The starting design is a nanobody that finds no convincing place to sit on its target, a peptidase C51 domain-containing protein from Bacteroidota.

Target: MNPAVGMGERIVGIANGYVGSIDYNLLSKKGDFLPGNTKCNKFVYDVLLQAGASPGLPNQPGRWGMPGPKPPIAAQWANANYNISGWVVVSSPMPGDVASFSGHVGIVSGNGLTISATLHNGVVRNDWGFRTGRTPVFRRFVGYSQYY

Starting design: QVQLVESGGGSVQAGGSLRLSCAASGYTLSNSLLGWFRQAPGKEREGVAALDGRLRSTYYADSVKGRFTVSLDNAKNTVYLQMNSLKPEDTALYYCAAARIYNDYYDDNNLNWYWGQGTQVTVSA

A model of the two together, with the target as the first chain:
């Protein structure tokens, strides 16, 4: 089985189901992400978790000094030298890849479009990741170690 | 140094009005994401209203929509929260906050938010 091909479709399908949701807006609470926390990385993490493609969590303190790991932030996704377990940097995007640029992160949906959580306008499908003059870092799920 | 100072809190009867102010020094609010947040004792902080100072777009929590209005006075470098038709459930410590916006999709869980000290609002039945 090629989980990268089937996983990409699963990821996009789940992300599409969130289009229009305001649950990731700036004023919303989503899990440990409080009102006033930006949540584009939380949206991506939740989609990937539901798809079975969770990234490894960085060891970072929580916002406002509260302890706890957080989903990788947009800057970590966008740093090609930063390792994200289960995910590799790719040069040609495909549906289900993660795209990150300039402090924002979203899911490649295909046809020159991305799905991402905005500050105030909900989860949107638009051309954010492919607009002229942008060079996002793209990452693709490749799975986890098979060891016990 | 950047300071945000809230004022205008106090006690009011249900159905009354208050106007909160948040004056900034050392920081220009017109290029900032501006927010009003509140926290009642024993409860989590919740977002009340936000204003994108660059775009002049406003957003409200469902619980206050139609009753509260956020606005920015660039000349006074002050953001306001007009609170009408107040309810006992609005009782909380109210904070203003600001963060610089570099683009429409800025996401940084480590945003350098500047926070005020808060002003108490108490609404009696």
């Amino acid at each position: 089985m090629n989980p990268a091909v089937g996983m990409g479709e699963r990821i996009v399908g789940i992300a599409n189901g969130y289009v229009g949701s305001i649950d990731y807006n700036l004023l919303s609470k989503k899990g440990d992400f409080l009102p006033g926390n930006t949540k584009c990385n939380k949206f991506v993490y939740d989609v990937l978790l539901q798809a079975g493609a969770s990234p490894g969590l960085p060891n970072q303190p929580g916002r406002w000094g509260m302890p706890g790991p957080k989903p990788p932030i947009a800057a970590q996704w966008a740093n090609a030298n930063y390792n994200i377990s289960g995910w590799v940097v790719v040069s040609s995007p495909m549906p289900g890849d993660v795209a990150s640029f300039s402090g924002h992160v979203g899911i490649v949906s295909g046809n020159g479009l991305t799905i991402s959580a905005t500050l105030h306008n909900g989860v949107v499908r638009n051309d954010w990741g492919f607009r002229t003059g942008r060079t996002p870092v793209f990452r693709r799920f490749v799975g986890y170690s098979q060891y016990y | 140094q950047v300071q945000l100072v809230e004022s205008g809190g106090g006690s009011v009867q249900a159905g009354g009005s208050l106007r909160l102010s948040c004056a900034a020094s050392g920081y220009t609010l017109s290029n900032s994401l501006l927010g009003w947040f509140r926290q009642a004792p024993g409860k989590e902080r919740e977002g009340v209203a936000a204003l994108d100072g660059r775009l002049r777009s406003t957003y409200y929590a469902d619980s206050v929509k139609g009753r509260f209005t956020v606005s920015l006075d660039n000349a006074k470098n002050t953001v306001y929260l007009q609170m009408n038709s107040l309810k006992p459930e609005d009782t909380a410590l109210y904070y203003c906050a600001a963060a610089r916006i570099y683009n429409d999709y800025y996401d940084d869980n480590n945003l350098n938010w500047y926070w005020g000290q808060g002003t108490q609002v108490t609404v009696s039945a």

Every structure and binding outcome here is computed, not measured. Numbering is sequential along each chain, not by antibody convention. Substitutions are always in the binder, and each mutant is built on and compared with the baseline, the best design so far.

## Mutant 1

Is a mutant with tyrosine 105 to phenylalanine and asparagine 110 to proline, both in CDR3, a stronger or weaker candidate?

Result: Weaker, by prediction. Neither design docks convincingly, so contacts cannot explain it.

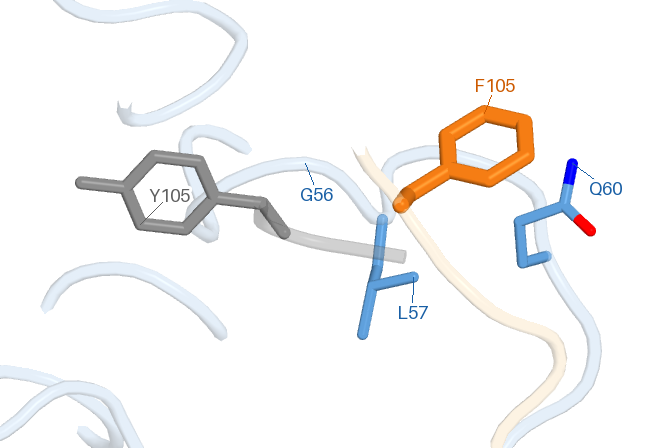
Tyrosine 105 to phenylalanine near target Gly56, Leu57 and Gln60, with the old side chain gray, the new orange and the target blue. Only one of the repeated predictions is pictured each time, with dashes for its possible hydrogen bonds; the discussion ignores those that don't recur across predictions.

## Mutant 2

Would leucine 33 to glutamine, in CDR1, be predicted to bind less well than the baseline?

Result: No, far better binding is predicted. A defined pose appears, with Gln33 against target Leu26 and Leu119 and hydrogen-bonded to His120. Its amide, which leucine lacks, plausibly anchors the binder. This becomes the baseline.

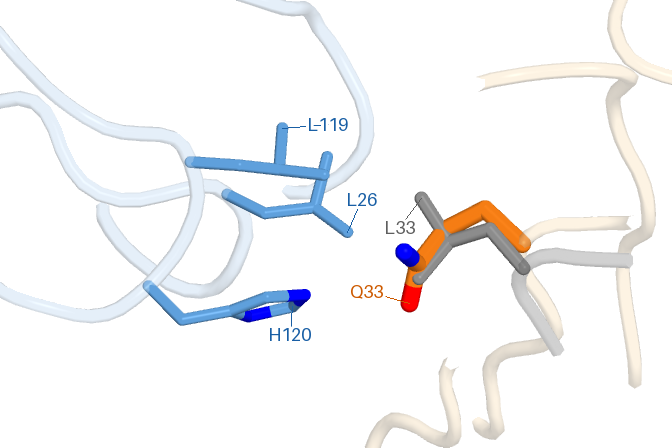
Leucine 33 to glutamine beside target Leu26, Leu119 and His120.

## Mutant 3

How should aspartate 108 to serine, in CDR3, rank?

Result: Level with the baseline in predicted binding, so it is not kept. Asp108 hydrogen-bonds to the backbone of target Ala74 and Ala75. Ser108 instead lies against target Asn37 and Thr38, bonding to the latter through its own backbone, an apparently even trade.

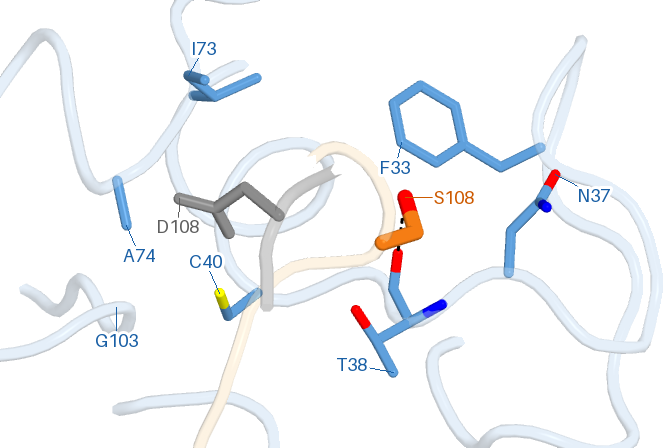
Aspartate 108 to serine near target Asn37, Thr38 and Ala74.

## Mutant 4

Do tyrosine 59 to arginine, tyrosine 102 to tryptophan, aspartate 108 to phenylalanine and asparagine 110 to leucine make a stronger or weaker candidate?

Result: Far weaker, the prediction says, with no reliable pose. Losing CDR2's Tyr59 against target His120, or Asp108's hydrogen bonds, could matter, but four substitutions share the blame.

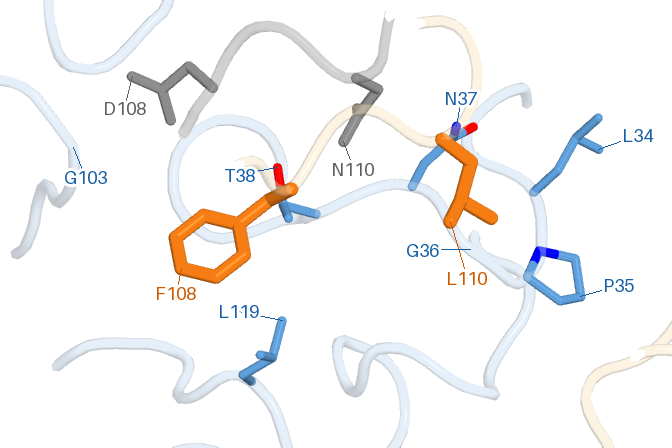
Aspartate 108 to phenylalanine and asparagine 110 to leucine, overlaid on the earlier pose near target Gly36, Asn37 and Thr38.

## Mutant 5

Is glutamine 33 to leucine with aspartate 108 to serine expected to bind less well?

Result: Yes, it is predicted to bind much less well, and the pose dissolves. Ser108 alone is tolerated, which points to the loss of Gln33 and its bond to target His120.

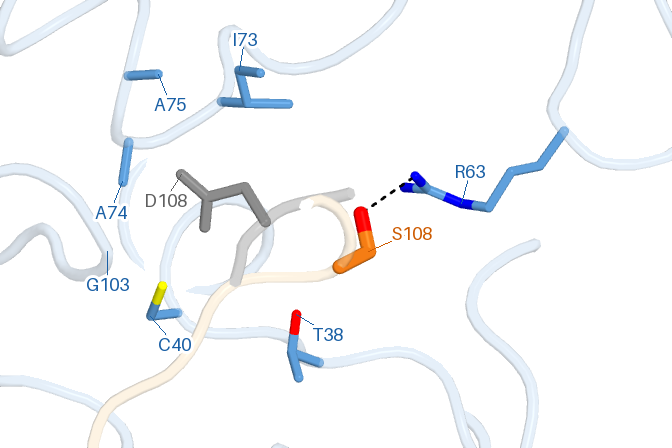
Aspartate 108 to serine near target Thr38, Ile73 and Ala74.

## Mutant 6

Where does tyrosine 105 to phenylalanine with tryptophan 113 to aspartate rank?

Result: Far below the baseline in predicted binding, without a settled pose. In the baseline, Tyr105 rests on target His104 and Trp128, while CDR3's Trp113 covers target Leu26 and hydrogen-bonds to Gly36's backbone. A small carboxylate seems a poor replacement for that indole, though neither substitution is isolated.

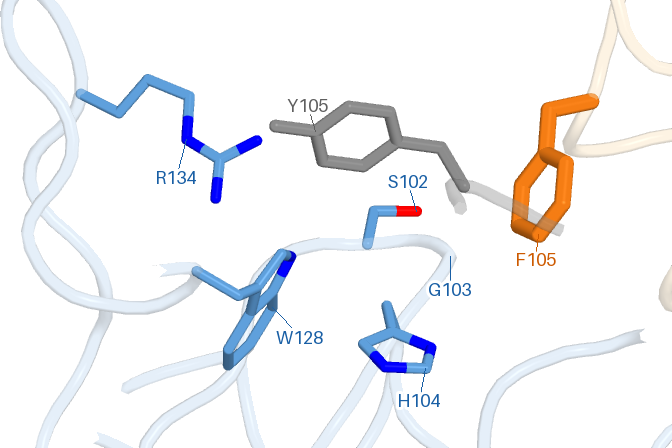
Tyrosine 105 to phenylalanine, overlaid on the earlier pose near target His104 and Trp128.

## Mutant 7

Is tyrosine 59 to asparagine with aspartate 104 to asparagine a stronger or weaker candidate?

Result: Far weaker in the model, which cannot place it confidently. It gives up the ring against target His120 and the charge behind Asp104's salt bridge to target Arg131. Either loss could be responsible.

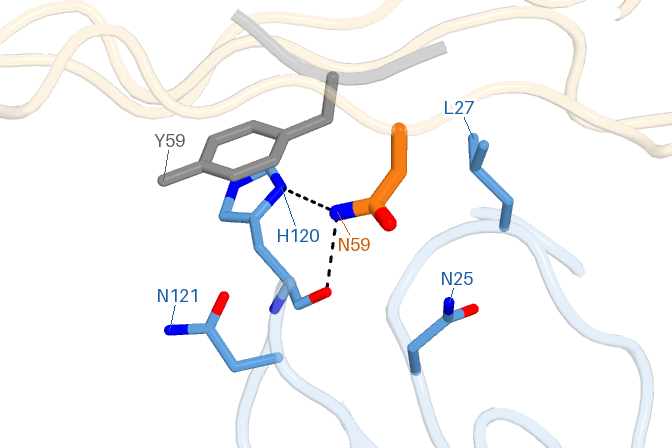
Tyrosine 59 to asparagine near target Leu27 and His120.

## Mutant 8

Would tyrosine 59 to valine with asparagine 109 to glutamine be predicted to bind less well?

Result: No, better binding is predicted, and both enter the baseline. The pose shifts: Val59 meets target Leu27 as well as His120, and binder Ser57 gains a hydrogen bond to that histidine, while binder Tyr105 leaves target Trp128. Position 109 makes no lasting contact either way. A compact nonpolar group may suit Leu27, but the credit is shared.

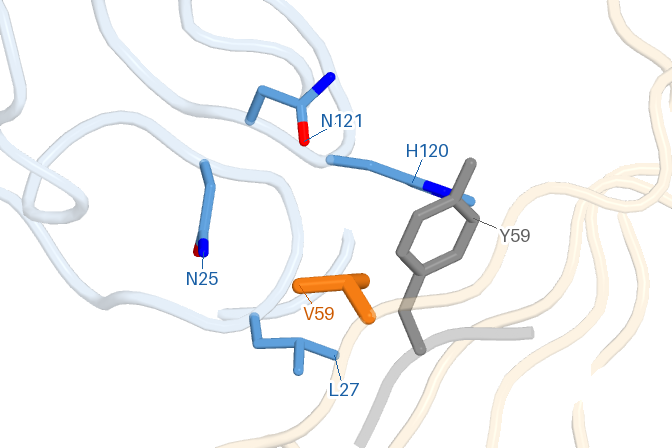
Tyrosine 59 to valine near target Leu27 and His120.

## Mutant 9

How should aspartate 108 to threonine rank?

Result: Level, as computed, and it is not kept. Asp108 now only grazes target Thr38 and Thr108 holds no steady contact, so little seems at stake.

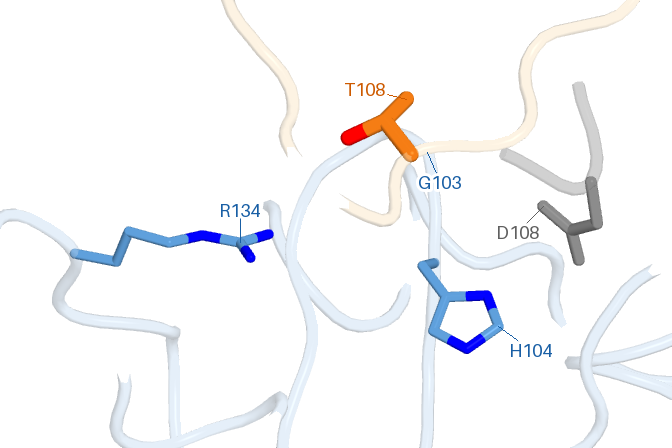
Aspartate 108 to threonine near target Gly103, His104 and Arg134.

## Mutant 10

Is glutamine 33 to leucine, alone, a stronger or weaker candidate?

Result: Far weaker, by prediction, and the binder loses its defined seat. Leucine might pack against target Leu26 but cannot hydrogen-bond to His120, so greasy bulk appears insufficient.

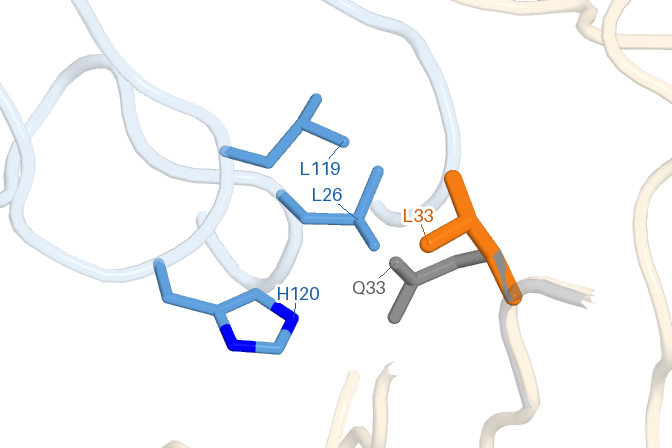
Glutamine 33 to leucine, overlaid on the earlier pose beside target Leu26, Leu119 and His120.

## Mutant 11

Is tyrosine 105 to tryptophan with leucine 111 to isoleucine expected to bind less well?

Result: No, comparable binding is expected, and the baseline stays. Where Tyr105 only brushes target Arg134, Trp105 spreads over His104, Thr118 and Trp128. Binder position 111 keeps touching target Thr38. The added contact brings no evident gain.

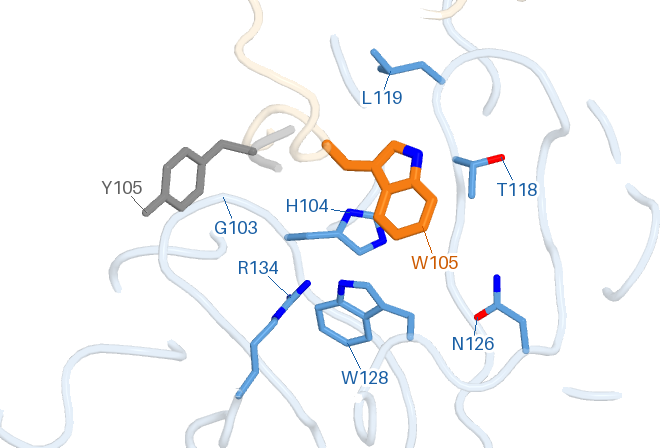
Tyrosine 105 to tryptophan near target His104, Thr118 and Trp128.

## Mutant 12

Where does glutamine 33 to alanine with tyrosine 106 to histidine rank?

Result: Far below the baseline in predicted binding, with no trustworthy pose. Alanine cannot bond to target His120, echoing leucine's problem, though replacing Tyr106, which rests on target His104, may also hurt.

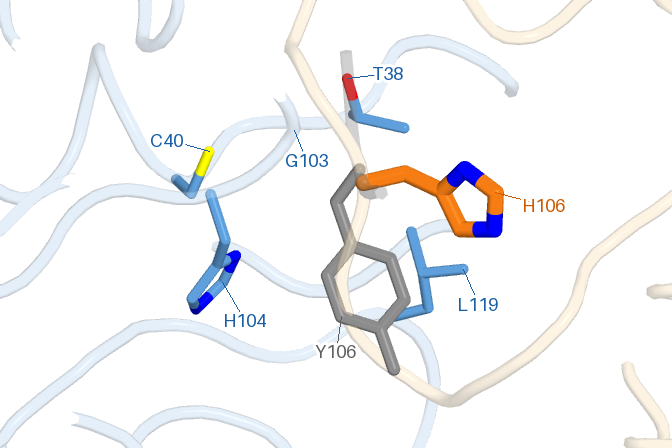
Tyrosine 106 to histidine near target Gly103, His104 and Leu119.

## Mutant 13

Is aspartate 107 to tyrosine, in CDR3, a stronger or weaker candidate?

Result: Neither; it is predicted to be equivalent and is not kept. Asp107 has no regular partner, whereas Tyr107 lies against target His104 and Leu119 and hydrogen-bonds to Ala117's backbone. The contacts do not explain why this gains nothing.

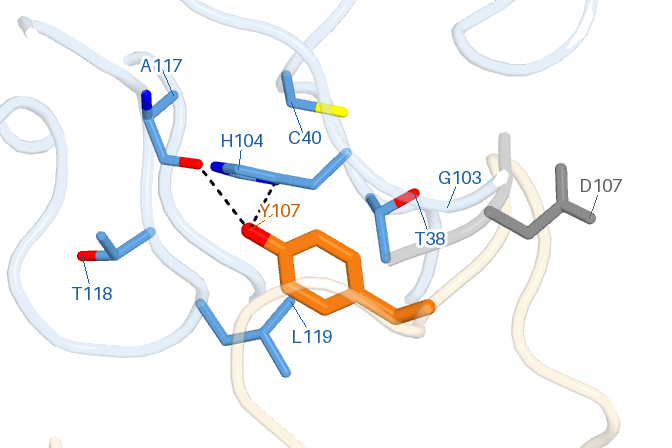
Aspartate 107 to tyrosine near target His104, Ala117 and Leu119.

## Mutant 14

Would a mutant with valine 59 to serine, tyrosine 105 to arginine, tyrosine 106 to lysine and leucine 111 to phenylalanine be predicted to bind less well?

Result: Yes, its predicted binding is weaker. Ser59 gives up target Leu27 and takes over Ser57's bond to target His120. Phe111 adds target Leu119, but Lys106 loses His104 and Arg105 finds no partner. Two positive charges near the target's arginines may be unwelcome, though untested alone.

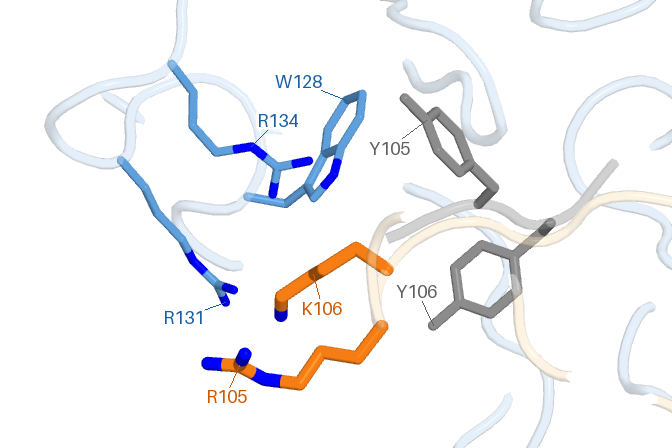
Tyrosine 105 to arginine and tyrosine 106 to lysine near target Trp128, Arg131 and Arg134.

## Mutant 15

How should valine 59 to tyrosine, tyrosine 105 to phenylalanine, aspartate 108 to serine and glutamine 109 to glycine rank together?

Result: Below the baseline, as modelled. In a shifted pose, Phe105 gains target His104, Ser108 bonds to target Thr38, and Gly109 skims target Ile73. However, Tyr59 misses target Leu27, Gln33 leaves target Leu26, and Ser57 loses its hydrogen bond. These losses may outweigh the gains.

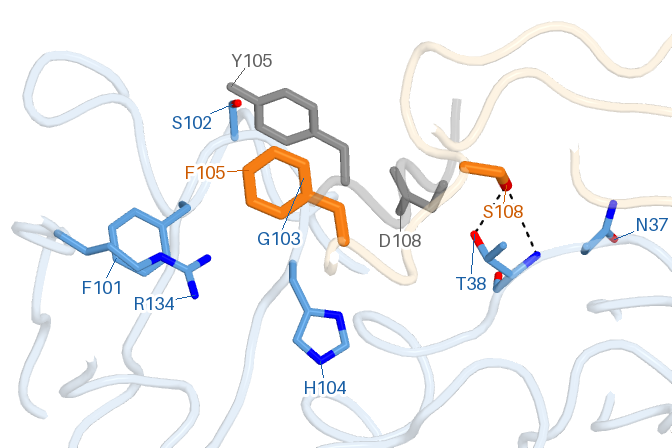
Tyrosine 105 to phenylalanine and aspartate 108 to serine near target Thr38, His104 and Arg134.

## Mutant 16

Is serine 57 to arginine, in CDR2, with aspartate 108 to asparagine a stronger or weaker candidate?

Result: Weaker, by prediction. Arg57 leans on target His120 without serine's hydrogen bond, while Asn108 gains a backbone bond to target Thr38. Position 108 tolerates other small polar residues, so suspicion falls on Arg57, without proof.

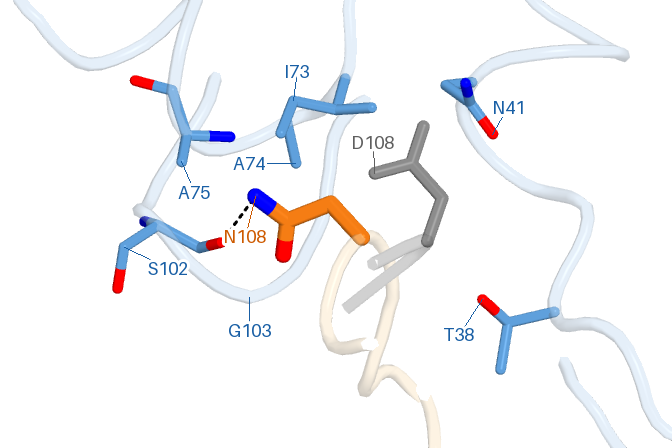
Aspartate 108 to asparagine near target Thr38, Asn41 and Gly103.

## Mutant 17

Is a mutant with valine 59 to proline, tyrosine 102 to proline, aspartate 108 to threonine and asparagine 112 to phenylalanine expected to bind less well?

Result: No, better binding is expected, and all four are kept. Pro59 retains target Leu27 and His120. The pose shifts, and Thr108 pairs backbones with target Gly103 and touches Leu119. Binder Tyr106 gains a backbone bond to target His104, while Trp113 loses its bond to target Gly36. Positions 102 and 112 make no lasting contact before or after. Since Thr108 alone is neutral, the gain probably involves the others, perhaps by reshaping CDR3.

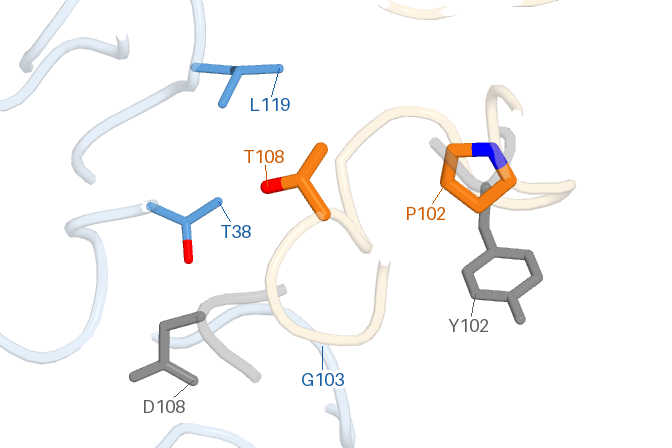
Aspartate 108 to threonine and tyrosine 102 to proline, with target Thr38, Gly103 and Leu119.

## The final design

Mutant 17 is the best overall, predicted to bind far better than the start, with a confidently modelled interface. It carries Gln33, Pro59, Pro102, Thr108, Gln109 and Phe112.

Final design: QVQLVESGGGSVQAGGSLRLSCAASGYTLSNSQLGWFRQAPGKEREGVAALDGRLRSTPYADSVKGRFTVSLDNAKNTVYLQMNSLKPEDTALYYCAAARIPNDYYDTQNLFWYWGQGTQVTVSA

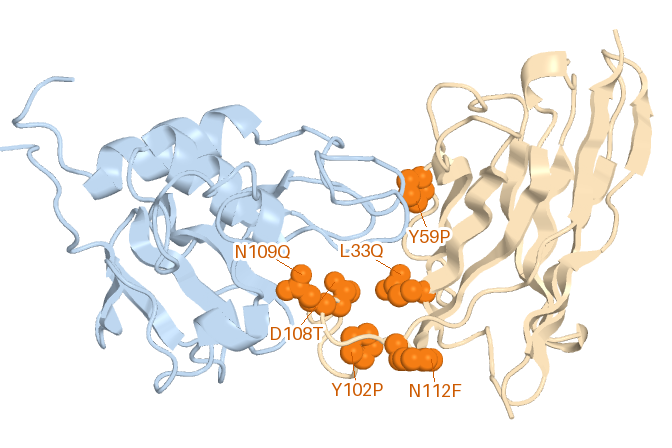
The final complex, target pale blue and binder pale orange, with side chains that differ from the start as orange spheres.

The predictions favor a binder that surrounds target His120, with glutamine at 33 above all, a small hydrogen-bonding serine at 57, and compact nonpolar valine or proline at 59 that also reaches target Leu27. Binder Phe37 and Trp113 cover target Leu26.

In CDR3, the favored design pairs acidic Asp104 with target Arg134 and lays aromatic Tyr106 across target His104, Thr118 and Trp128. Binder Thr108 and Gln109 bond to target Gly103's backbone, and the once idle Gln109 amide reaches target Thr38 and Asn41. These roles rest on modelled contacts more than on isolated substitutions.

The predictions argue most clearly against losing Gln33. More tentatively, they disfavor arginine at 57, polar or charged residues at 59, positive charges at 105 and 106, and removing Asp104's charge or Trp113's ring. Extra aromatic contact at 105 or 107 earns no predicted gain.